# Designing a minibinder against the antirestriction protein ArdA

The target is the antirestriction protein ArdA from Oligella.

Target sequence: MKDLIMDIRTPKGLKQVDLSKIGSYAELKAYIKDQFDTENLIVEFLPSPWFEEFVDENTEDLDPLIFEFLKLSEYEQEVVFDYWELTLGRESETLEDFKQELDLILNTLHLGTYEHPHYLLADIIERRLGDEAYYEVCNYINYRKAQIEYEHLYVNYGWNYFRRADLIDTDGLGK

Starting binder sequence: RPLTEEQQELFRQILEDLLYNRGYSPPRAGIEGQIIMAEEMVRRFGYKSKEEAKEVLRENVRVLKRIFKEVLQ

Here is the predicted structure of the unmutated complex.
Amino acid sequence: MKDLIMDIRTPKGLKQVDLSKIGSYAELKAYIKDQFDTENLIVEFLPSPWFEEFVDENTEDLDPLIFEFLKLSEYEQEVVFDYWELTLGRESETLEDFKQELDLILNTLHLGTYEHPHYLLADIIERRLGDEAYYEVCNYINYRKAQIEYEHLYVNYGWNYFRRADLIDTDGLGK
Amino acid sequence: RPLTEEQQELFRQILEDLLYNRGYSPPRAGIEGQIIMAEEMVRRFGYKSKEEAKEVLRENVRVLKRIFKEVLQ
């Protein structure tokens, strides 16, 4: 698929690599040696600007962690990229830390995808009250006031909403 | 709407303060740094609202990431 086509720089010009057909960094290196007779990987163009997180700015080499990231669904990838826009970058450098960071973002920090913050606020209030109490009062909720009361507990990028990582022990938003 | 050099330097100073004077973790500094910067953009640089400032920051997120990486070094 063209969304996973990477261009690399070689002595004979730009060559294309389909990352969807490659399962690891080692496999990638073997592929480019076999197909293009080069041992050095220099990334020129990525299938998406989001993947710039996986290119070393000094060496222009591809970060092997991209292959762990590519195991995520497209939706999960979008959620993680949105979080990295809020935090201004990924933290982890090792495979084990990277897996933990992805799990934290996707399974602990991500509150959901909402077209409007009032939908998130309804879900937060329902969780805090419990279903029976929520049902009895839901038509009386002042969502503008609720937003003021709750907005310090979350952040969003576009439609993806996240807990604040430093508040997860006390925010009451966990499952 | 590119951030000016003065605005970029202010953001750098905000991040340095959050990380090294106040001891924020990198994810917290990234989030809080952008919030503080949006407030300063309204106060000091004449942006109409925090919403406009946040939109401009979003348009410049790659510059913000570069500054953040430099501060973390």
């Amino acid at each position: 698929m063209k969304d996973l086509i990477m261009d690399i720089r070689t002595p004979k010009g730009l060559k294309q690599v389909d990352l969807s057909k490659i399962g690891s960094y080692a496999e990638l290196k073997a592929y480019i040696k076999d197909q293009f007779d080069t041992e050095n990987l220099i990334v020129e163009f990525l299938p998406s600007p989001w993947f710039e997180e996986f290119v070393d700015e000094n060496t222009e080499d591809l970060d092997p962690l991209i292959f762990e990231f590519l195991k995520l669904s497209e939706y999960e990838q979008e959620v993680v990229f949105d979080y990295w826009e809020l935090t201004l970058g990924r933290e982890s450098e090792t495979l084990e830390d990277f897996k933990q960071e992805l799990d934290l973002i996707l399974n602990t920090l991500h509150l959901g995808t909402y077209e409007h913050p009032h939908y998130l606020l309804a879900d937060i209030i329902e969780r805090r009250l419990g279903d029976e109490a929520y049902y009895e009062v839901c038509n009386y909720i002042n969502y503008r006031k609720a937003q003021i009361e709750y907005e310090h507990l979350y952040v969003n990028y576009g439609w993806n909403y996240f807990r604040r990582a430093d508040l997860i022990d006390t925010d009451g938003l966990g499952k | 709407r590119p951030l000016t050099e003065e605005q970029q330097e202010l953001f750098r100073q905000i991040l340095e303060d959050l990380l090294y004077n106040r001891g924020y973790s990198p994810p917290r500094a990234g989030i809080e740094g952008q919030i503080i910067m949006a407030e300063e953009m309204v106060r000091r640089f004449g942006y109409k609202s925090k919403e406009e400032a946040k939109e401009v920051l979003r348009e410049n997120v790659r510059v913000l990431k570069r500054i953040f990486k430099e501060v973390l070094q």

All structures and binding outcomes described here are computed predictions, and none comes from an experiment.

## Trial 1: Pro27 to Val and Arg62 to Met

The model suggests that Pro27 to Val in the binder's helix 2, with Arg62 to Met in helix 3, leaves affinity about where it was. Valine keeps the proline's contact with target Glu91 but no longer rests against Thr87. Methionine cannot reproduce the arginine's salt bridge to target Glu52 and only grazes it. The contacts do not explain why these losses are tolerated. The starting design remains the parent sequence, the best so far, on which the next trial is built.

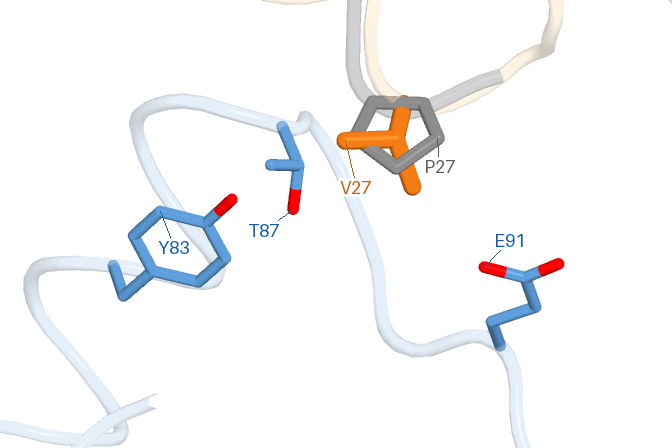
Pro27 to Val, with the old side chain in gray, the new one in orange, and target Tyr83, Thr87 and Glu91 in blue. Here and below, any dashes link polar atoms that lie close in one sampled model; the text goes by what most predictions agree on, which may be fewer bonds.

## Trial 2: Glu32 to Tyr and Lys65 to Ile

In short, Glu32 to Tyr in helix 2 with Lys65 to Ile in helix 3 means much worse predicted binding. In the parent sequence, Glu32 pairs with target Arg164, while Lys65 forms salt bridges to target Glu53 and Glu85 and lies against Leu88. Neutral replacements cannot keep these charge pairs. That may explain the decline, but the variant cannot be placed reliably on the target, and neither substitution can be blamed alone. Both are dropped.

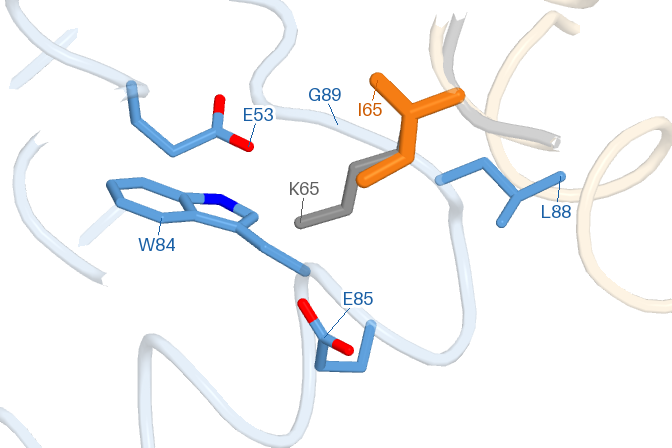
Lys65 to Ile, laid onto the parent's pose beside target Glu53, Glu85 and Leu88.

## Trial 3: Leu64 to Arg

Leu64 to Arg, in helix 3, is predicted to weaken binding greatly. The leucine joins binder Phe11 and Phe68 in a nonpolar cluster around target Leu88. The variant's position on the target is uncertain, but a charged group is probably costly to bury among these side chains. Leu64 stays.

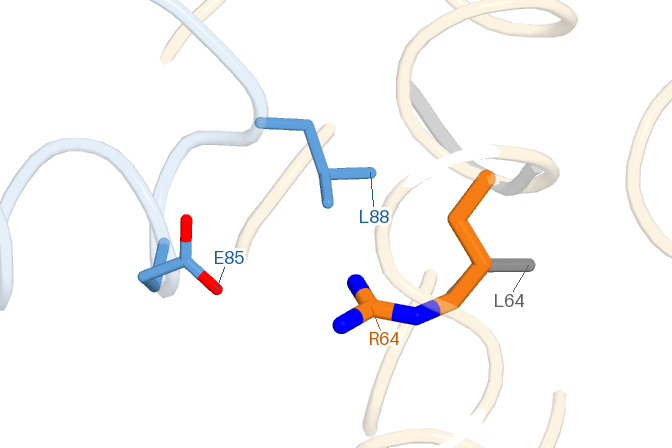
Leu64 to Arg, superimposed on the parent's pose with target Glu85 and Leu88.

## Trial 4: Lys69 to His

If Lys69 to His in helix 3 is tested, it is expected to come out behind the parent sequence. The lysine only brushes target Glu57. A shorter, mostly neutral histidine may give up some attraction to that acidic residue, although so slight a contact is thin evidence and the variant has no dependable modelled arrangement. The lysine is kept.

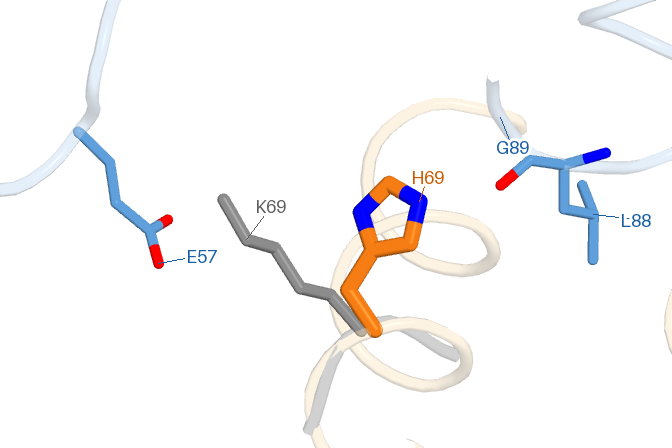
Lys69 to His, laid onto the parent's pose near target Glu57, Leu88 and Gly89.

## Trial 5: Arg58 to Phe

The binder is altered by Arg58 to Phe in helix 3. Its predicted grip on the target is thereby greatly loosened. The arginine lies against target Tyr157. Phenylalanine can in principle also pack with a tyrosine, yet the model finds no convincing way to seat this variant. The site may depend on arginine's reach, flexibility or charge, and Arg58 is retained.

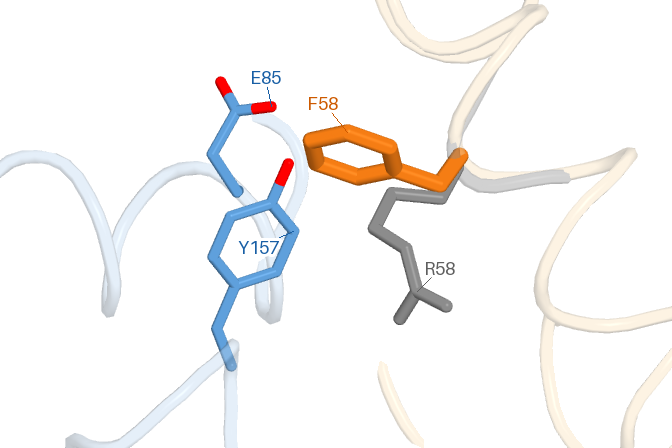
Arg58 to Phe, overlaid on the parent's pose with target Glu85 and Tyr157.

## Trial 6: Pro27 to Ile

The model suggests that Pro27 to Ile, in helix 2, leaves affinity higher than before. Isoleucine meets the same target residues as proline, Thr87 and Glu91, so no new partner explains the gain. It may fit that surface more closely, or the removal of the proline ring may let the backbone adjust. Ile27 enters the parent sequence.

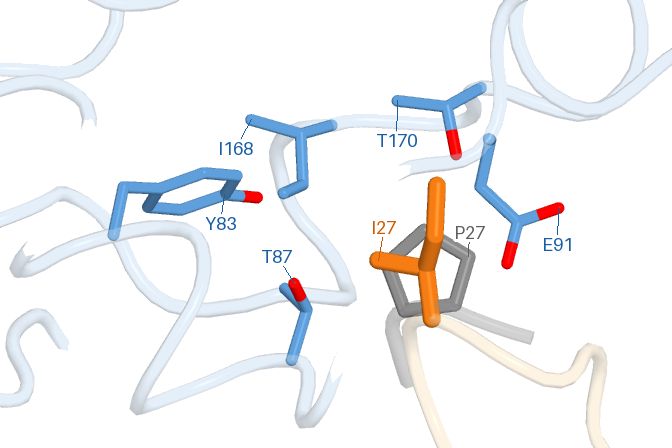
Pro27 to Ile, with target residues including Tyr83, Thr87 and Glu91.

## Trial 7: Pro26 to Arg

For Pro26 to Arg, at the start of helix 2, the prediction is worse binding. Proline makes glancing contact with target Thr87 and Glu91. Arginine skims the target loop from Thr87 to Arg90 without taking hold, while the binder shifts and its Ile31 loses contact with target Val155. In this setting, the light new contacts apparently fail to repay the lost packing. The substitution is not adopted.

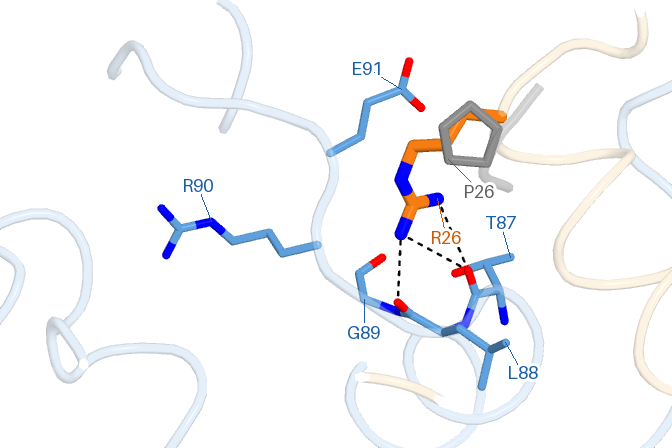
Pro26 to Arg beside target residues Thr87 through Glu91.

## Trial 8: Gln34 to Ala and Leu64 to Phe

Gln34 to Ala in helix 2, combined with Leu64 to Phe in helix 3, sharply weakens computed binding. In the parent sequence, Gln34 hydrogen-bonds to the backbone of target Glu85 and Leu86, and both binder residues touch target Leu88. Alanine's side chain cannot make those bonds, and phenylalanine may crowd the site. The variant yields no trustworthy complex, and the two effects cannot be separated. Neither substitution is kept.

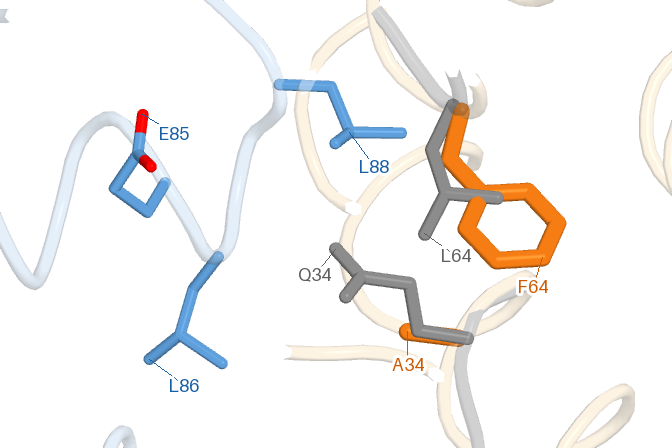
Gln34 to Ala and Leu64 to Phe, laid onto the parent's pose with target Glu85, Leu86 and Leu88.

## Trial 9: Arg58 to Glu and Lys65 to Trp

If Arg58 to Glu and Lys65 to Trp, both in helix 3, are tested together, they are expected to fall far behind the parent sequence. There, Arg58 rests on target Tyr157, and Lys65 pairs with target Glu52, Glu53 and Glu85. The variant cannot be positioned with confidence, but an acid and a bulky ring are plausibly poor replacements for positive charges on a helix facing glutamates. Both are discarded.

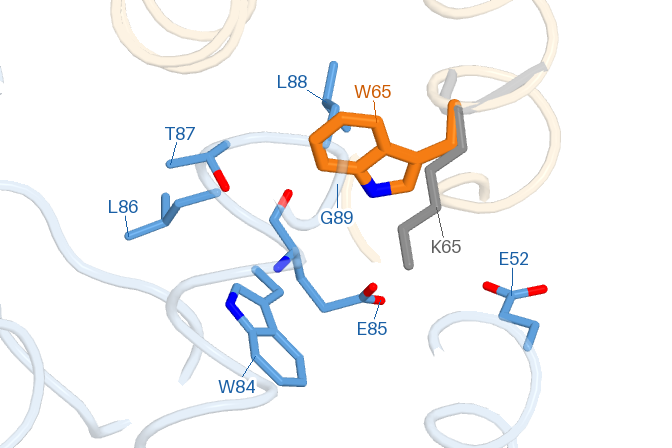
Lys65 to Trp, superimposed on the parent's pose with target Glu52 and Trp84 through Gly89.

## Trial 10: Ile31 to Val and Lys65 to Tyr

The binder is altered by Ile31 to Val in helix 2 and Lys65 to Tyr in helix 3. Its modelled grip becomes far looser. Ile31 sits against target Leu86, Thr87 and Val155, with a main-chain hydrogen bond to the backbone of Leu86. Valine offers less packing surface, and tyrosine cannot supply the lysine's salt bridges. No reliable complex emerges, and the parent sequence stands. The recurring losses implicate Lys65, although each of its replacements comes with a second substitution.

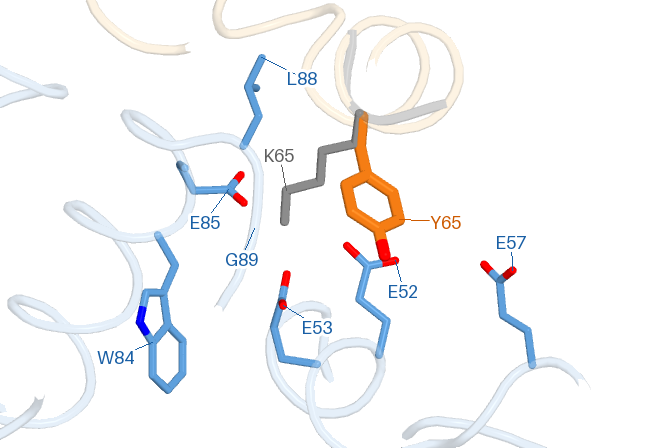
Lys65 to Tyr, overlaid on the parent's pose near target Glu52, Glu53, Glu85 and Leu88.

## Trial 11: Arg28 to Glu

The model suggests that Arg28 to Glu, in helix 2, raises affinity for the target. Arg28 pairs with target Asp166 in the starting design but has no stable partner in the current parent sequence. Glutamate forms a salt bridge with target Arg164 and lies against Asp166. The new charge pair appears to outweigh repulsion between the neighboring acids, and Glu28 is carried forward.

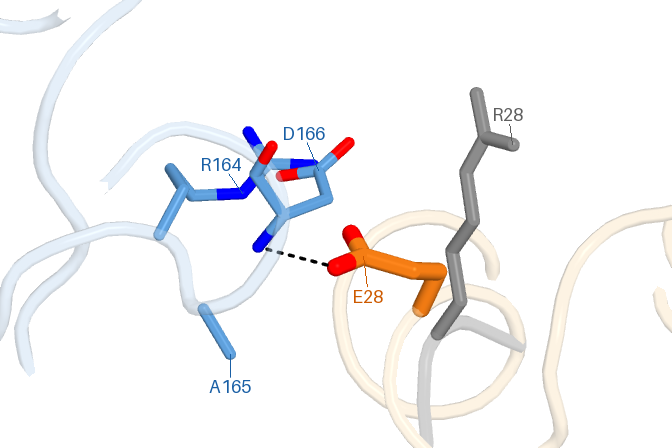
Arg28 to Glu, with target Arg164, Ala165 and Asp166.

## Trial 12: Phe68 to Met

In brief, Phe68 to Met in helix 3 brings essentially no change in predicted binding. Both side chains lean on target Leu88, which suggests that a flexible nonpolar chain serves here about as well as an aromatic ring. With no clear gain, the parent sequence keeps Phe68.

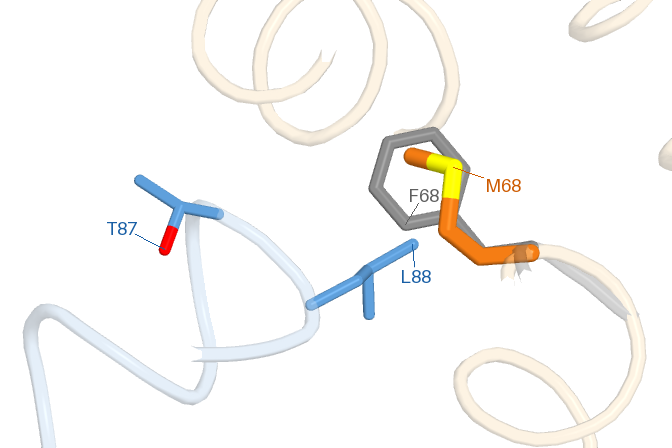
Phe68 to Met beside target Thr87 and Leu88.

## Trial 13: Pro26 to Arg and Val61 to Met

Pro26 to Arg in helix 2, together with Val61 to Met in helix 3, improves predicted binding. Where proline only grazes the target, arginine now hydrogen-bonds to the backbone of target Thr87, Leu88 and Gly89 and lies along Glu91. Its guanidinium group is well suited to a loop's exposed carbonyls. The longer methionine keeps valine's contact with target Glu85 and also reaches Leu88.

Arg26 alone is unfavorable in trial 7, so its value seems to depend on context. Met61, the Glu28 acquired since, or both may account for the difference. Arg26 and Met61 join the parent sequence.

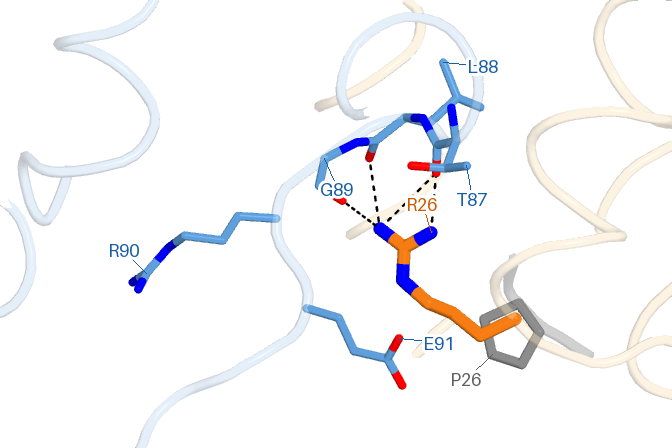
Pro26 to Arg, with target Thr87, Leu88, Gly89, Arg90 and Glu91.

## Trial 14: Phe11 to Tyr

If Phe11 to Tyr in helix 1 is tested, it is predicted to trail the parent sequence by a wide margin. Phenylalanine sits against target Leu88, whereas tyrosine scarcely meets it. Binder Gln34 and Leu64 also lose their packing with Leu88, and binder Glu28 loses its salt bridge to target Arg164. The added hydroxyl probably fits poorly in the nonpolar cluster and disturbs the wider interface. Phe11 stays.

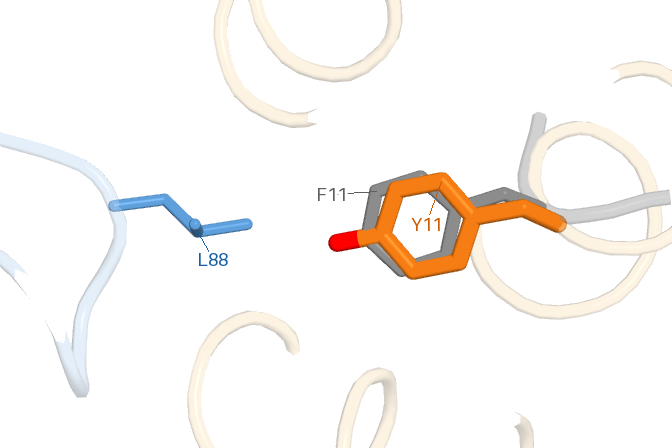
Phe11 to Tyr next to target Leu88.

## Trial 15: Glu28 to Asp and Ile35 to Val

The binder's helix 2 is altered by Glu28 to Asp and Ile35 to Val. Its computed hold on the target slackens. Aspartate loses the salt bridge to target Arg164, presumably for lack of reach, yet remains near the negative charge of Asp166. Valine gives up isoleucine's faint contact with Arg164. The broken salt bridge is the likelier cause, though the trial does not isolate it. Neither substitution is retained.

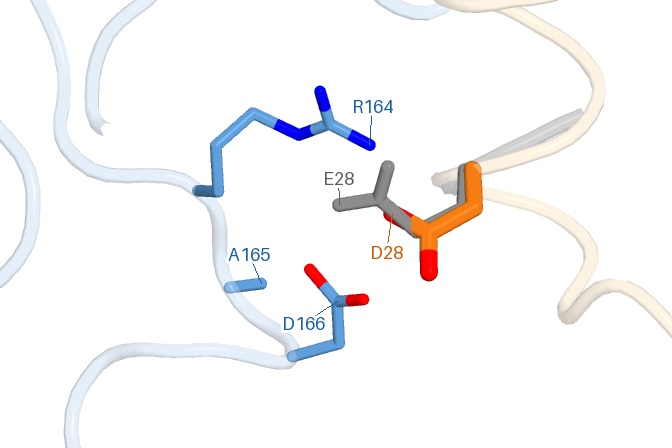
Glu28 to Asp, with target Arg164, Ala165 and Asp166.

## Trial 16: Ile27 to Ser and Glu32 to Arg

The model suggests that Ile27 to Ser and Glu32 to Arg, both in helix 2, leave affinity higher than before. By this stage Ile27 only skims target Tyr83, Thr87, Glu91 and Ala165, whereas the small serine settles against Thr87. Binder Arg26 trades its hydrogen bonds to the backbone of target Thr87 and Leu88 for bonding to that of Arg90.

Arg32, however, replaces a salt bridge to target Arg164 with a nearby like charge, so the contacts do not fully explain the gain. A better seating of helix 2 on the target loop is one possibility. Both substitutions pass into the parent sequence.

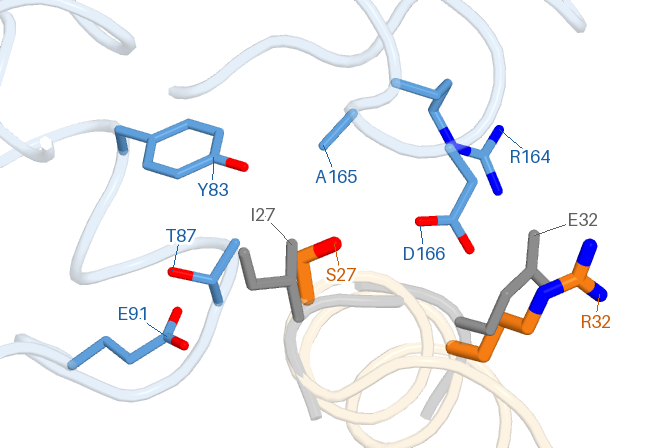
Ile27 to Ser and Glu32 to Arg, with target residues including Thr87, Glu91 and Arg164.

## Trial 17: Phe11 to Ile

For Phe11 to Ile in helix 1, the prediction is little or no change in binding. Isoleucine makes no lasting contact with the target, but binder Leu15 takes up packing against target Leu88, and binder Arg26 regains its hydrogen bond to the backbone of target Thr87. These adjustments may offset the loss of the ring. The parent sequence keeps Phe11.

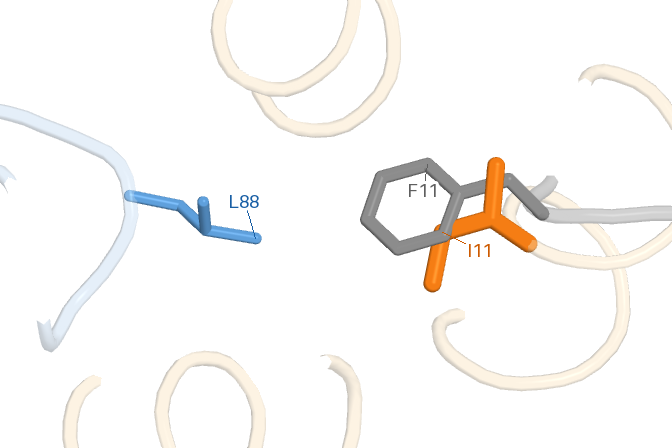
Phe11 to Ile, shown with target Leu88.

## The resulting design

The best design overall comes from trial 16 and is predicted to bind far better than the starting design. It differs from the start by Pro26 to Arg, Pro27 to Ser, Arg28 to Glu, Glu32 to Arg and Val61 to Met.

Final binder sequence: RPLTEEQQELFRQILEDLLYNRGYSRSEAGIRGQIIMAEEMVRRFGYKSKEEAKEVLRENMRVLKRIFKEVLQ

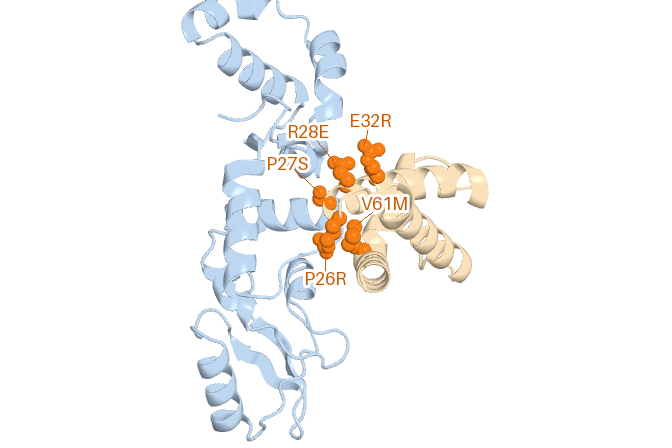
The final complex, with the target in pale blue, the binder in pale orange and the side chains that differ from the start as orange spheres.

## What ArdA wants from a binder

The predictions favor a largely nonpolar enclosure for target Leu88, built from binder Phe11, Met61, Leu64 and Phe68. Isoleucine at 11 and methionine at 68 are tolerated, but tyrosine at 11 and arginine at 64 are strongly disfavored. Beside this cluster, the favored designs keep Ile31 against target Leu86, Thr87 and Val155, and Gln34 as a hydrogen-bonding partner for the target backbone.

On helix 3, the predictions favor long, positively charged side chains: Arg58 against target Tyr157, Lys65 paired with target Glu53 and Glu85, and Lys69 near target Glu57, which also pairs with binder Arg66 in the final model. Phenylalanine at 58 and histidine at 69 are best avoided. So, on the evidence of paired substitutions, is a hydrophobic or aromatic residue at 65.

On helix 2, they favor glutamate at 28, long enough to reach target Arg164. Arginine at 26 is favored for bonding to the target loop's backbone in designs that also carry Glu28 and Met61. Ser27 and Arg32 are supported only as a pair, so the predictions favor introducing them together.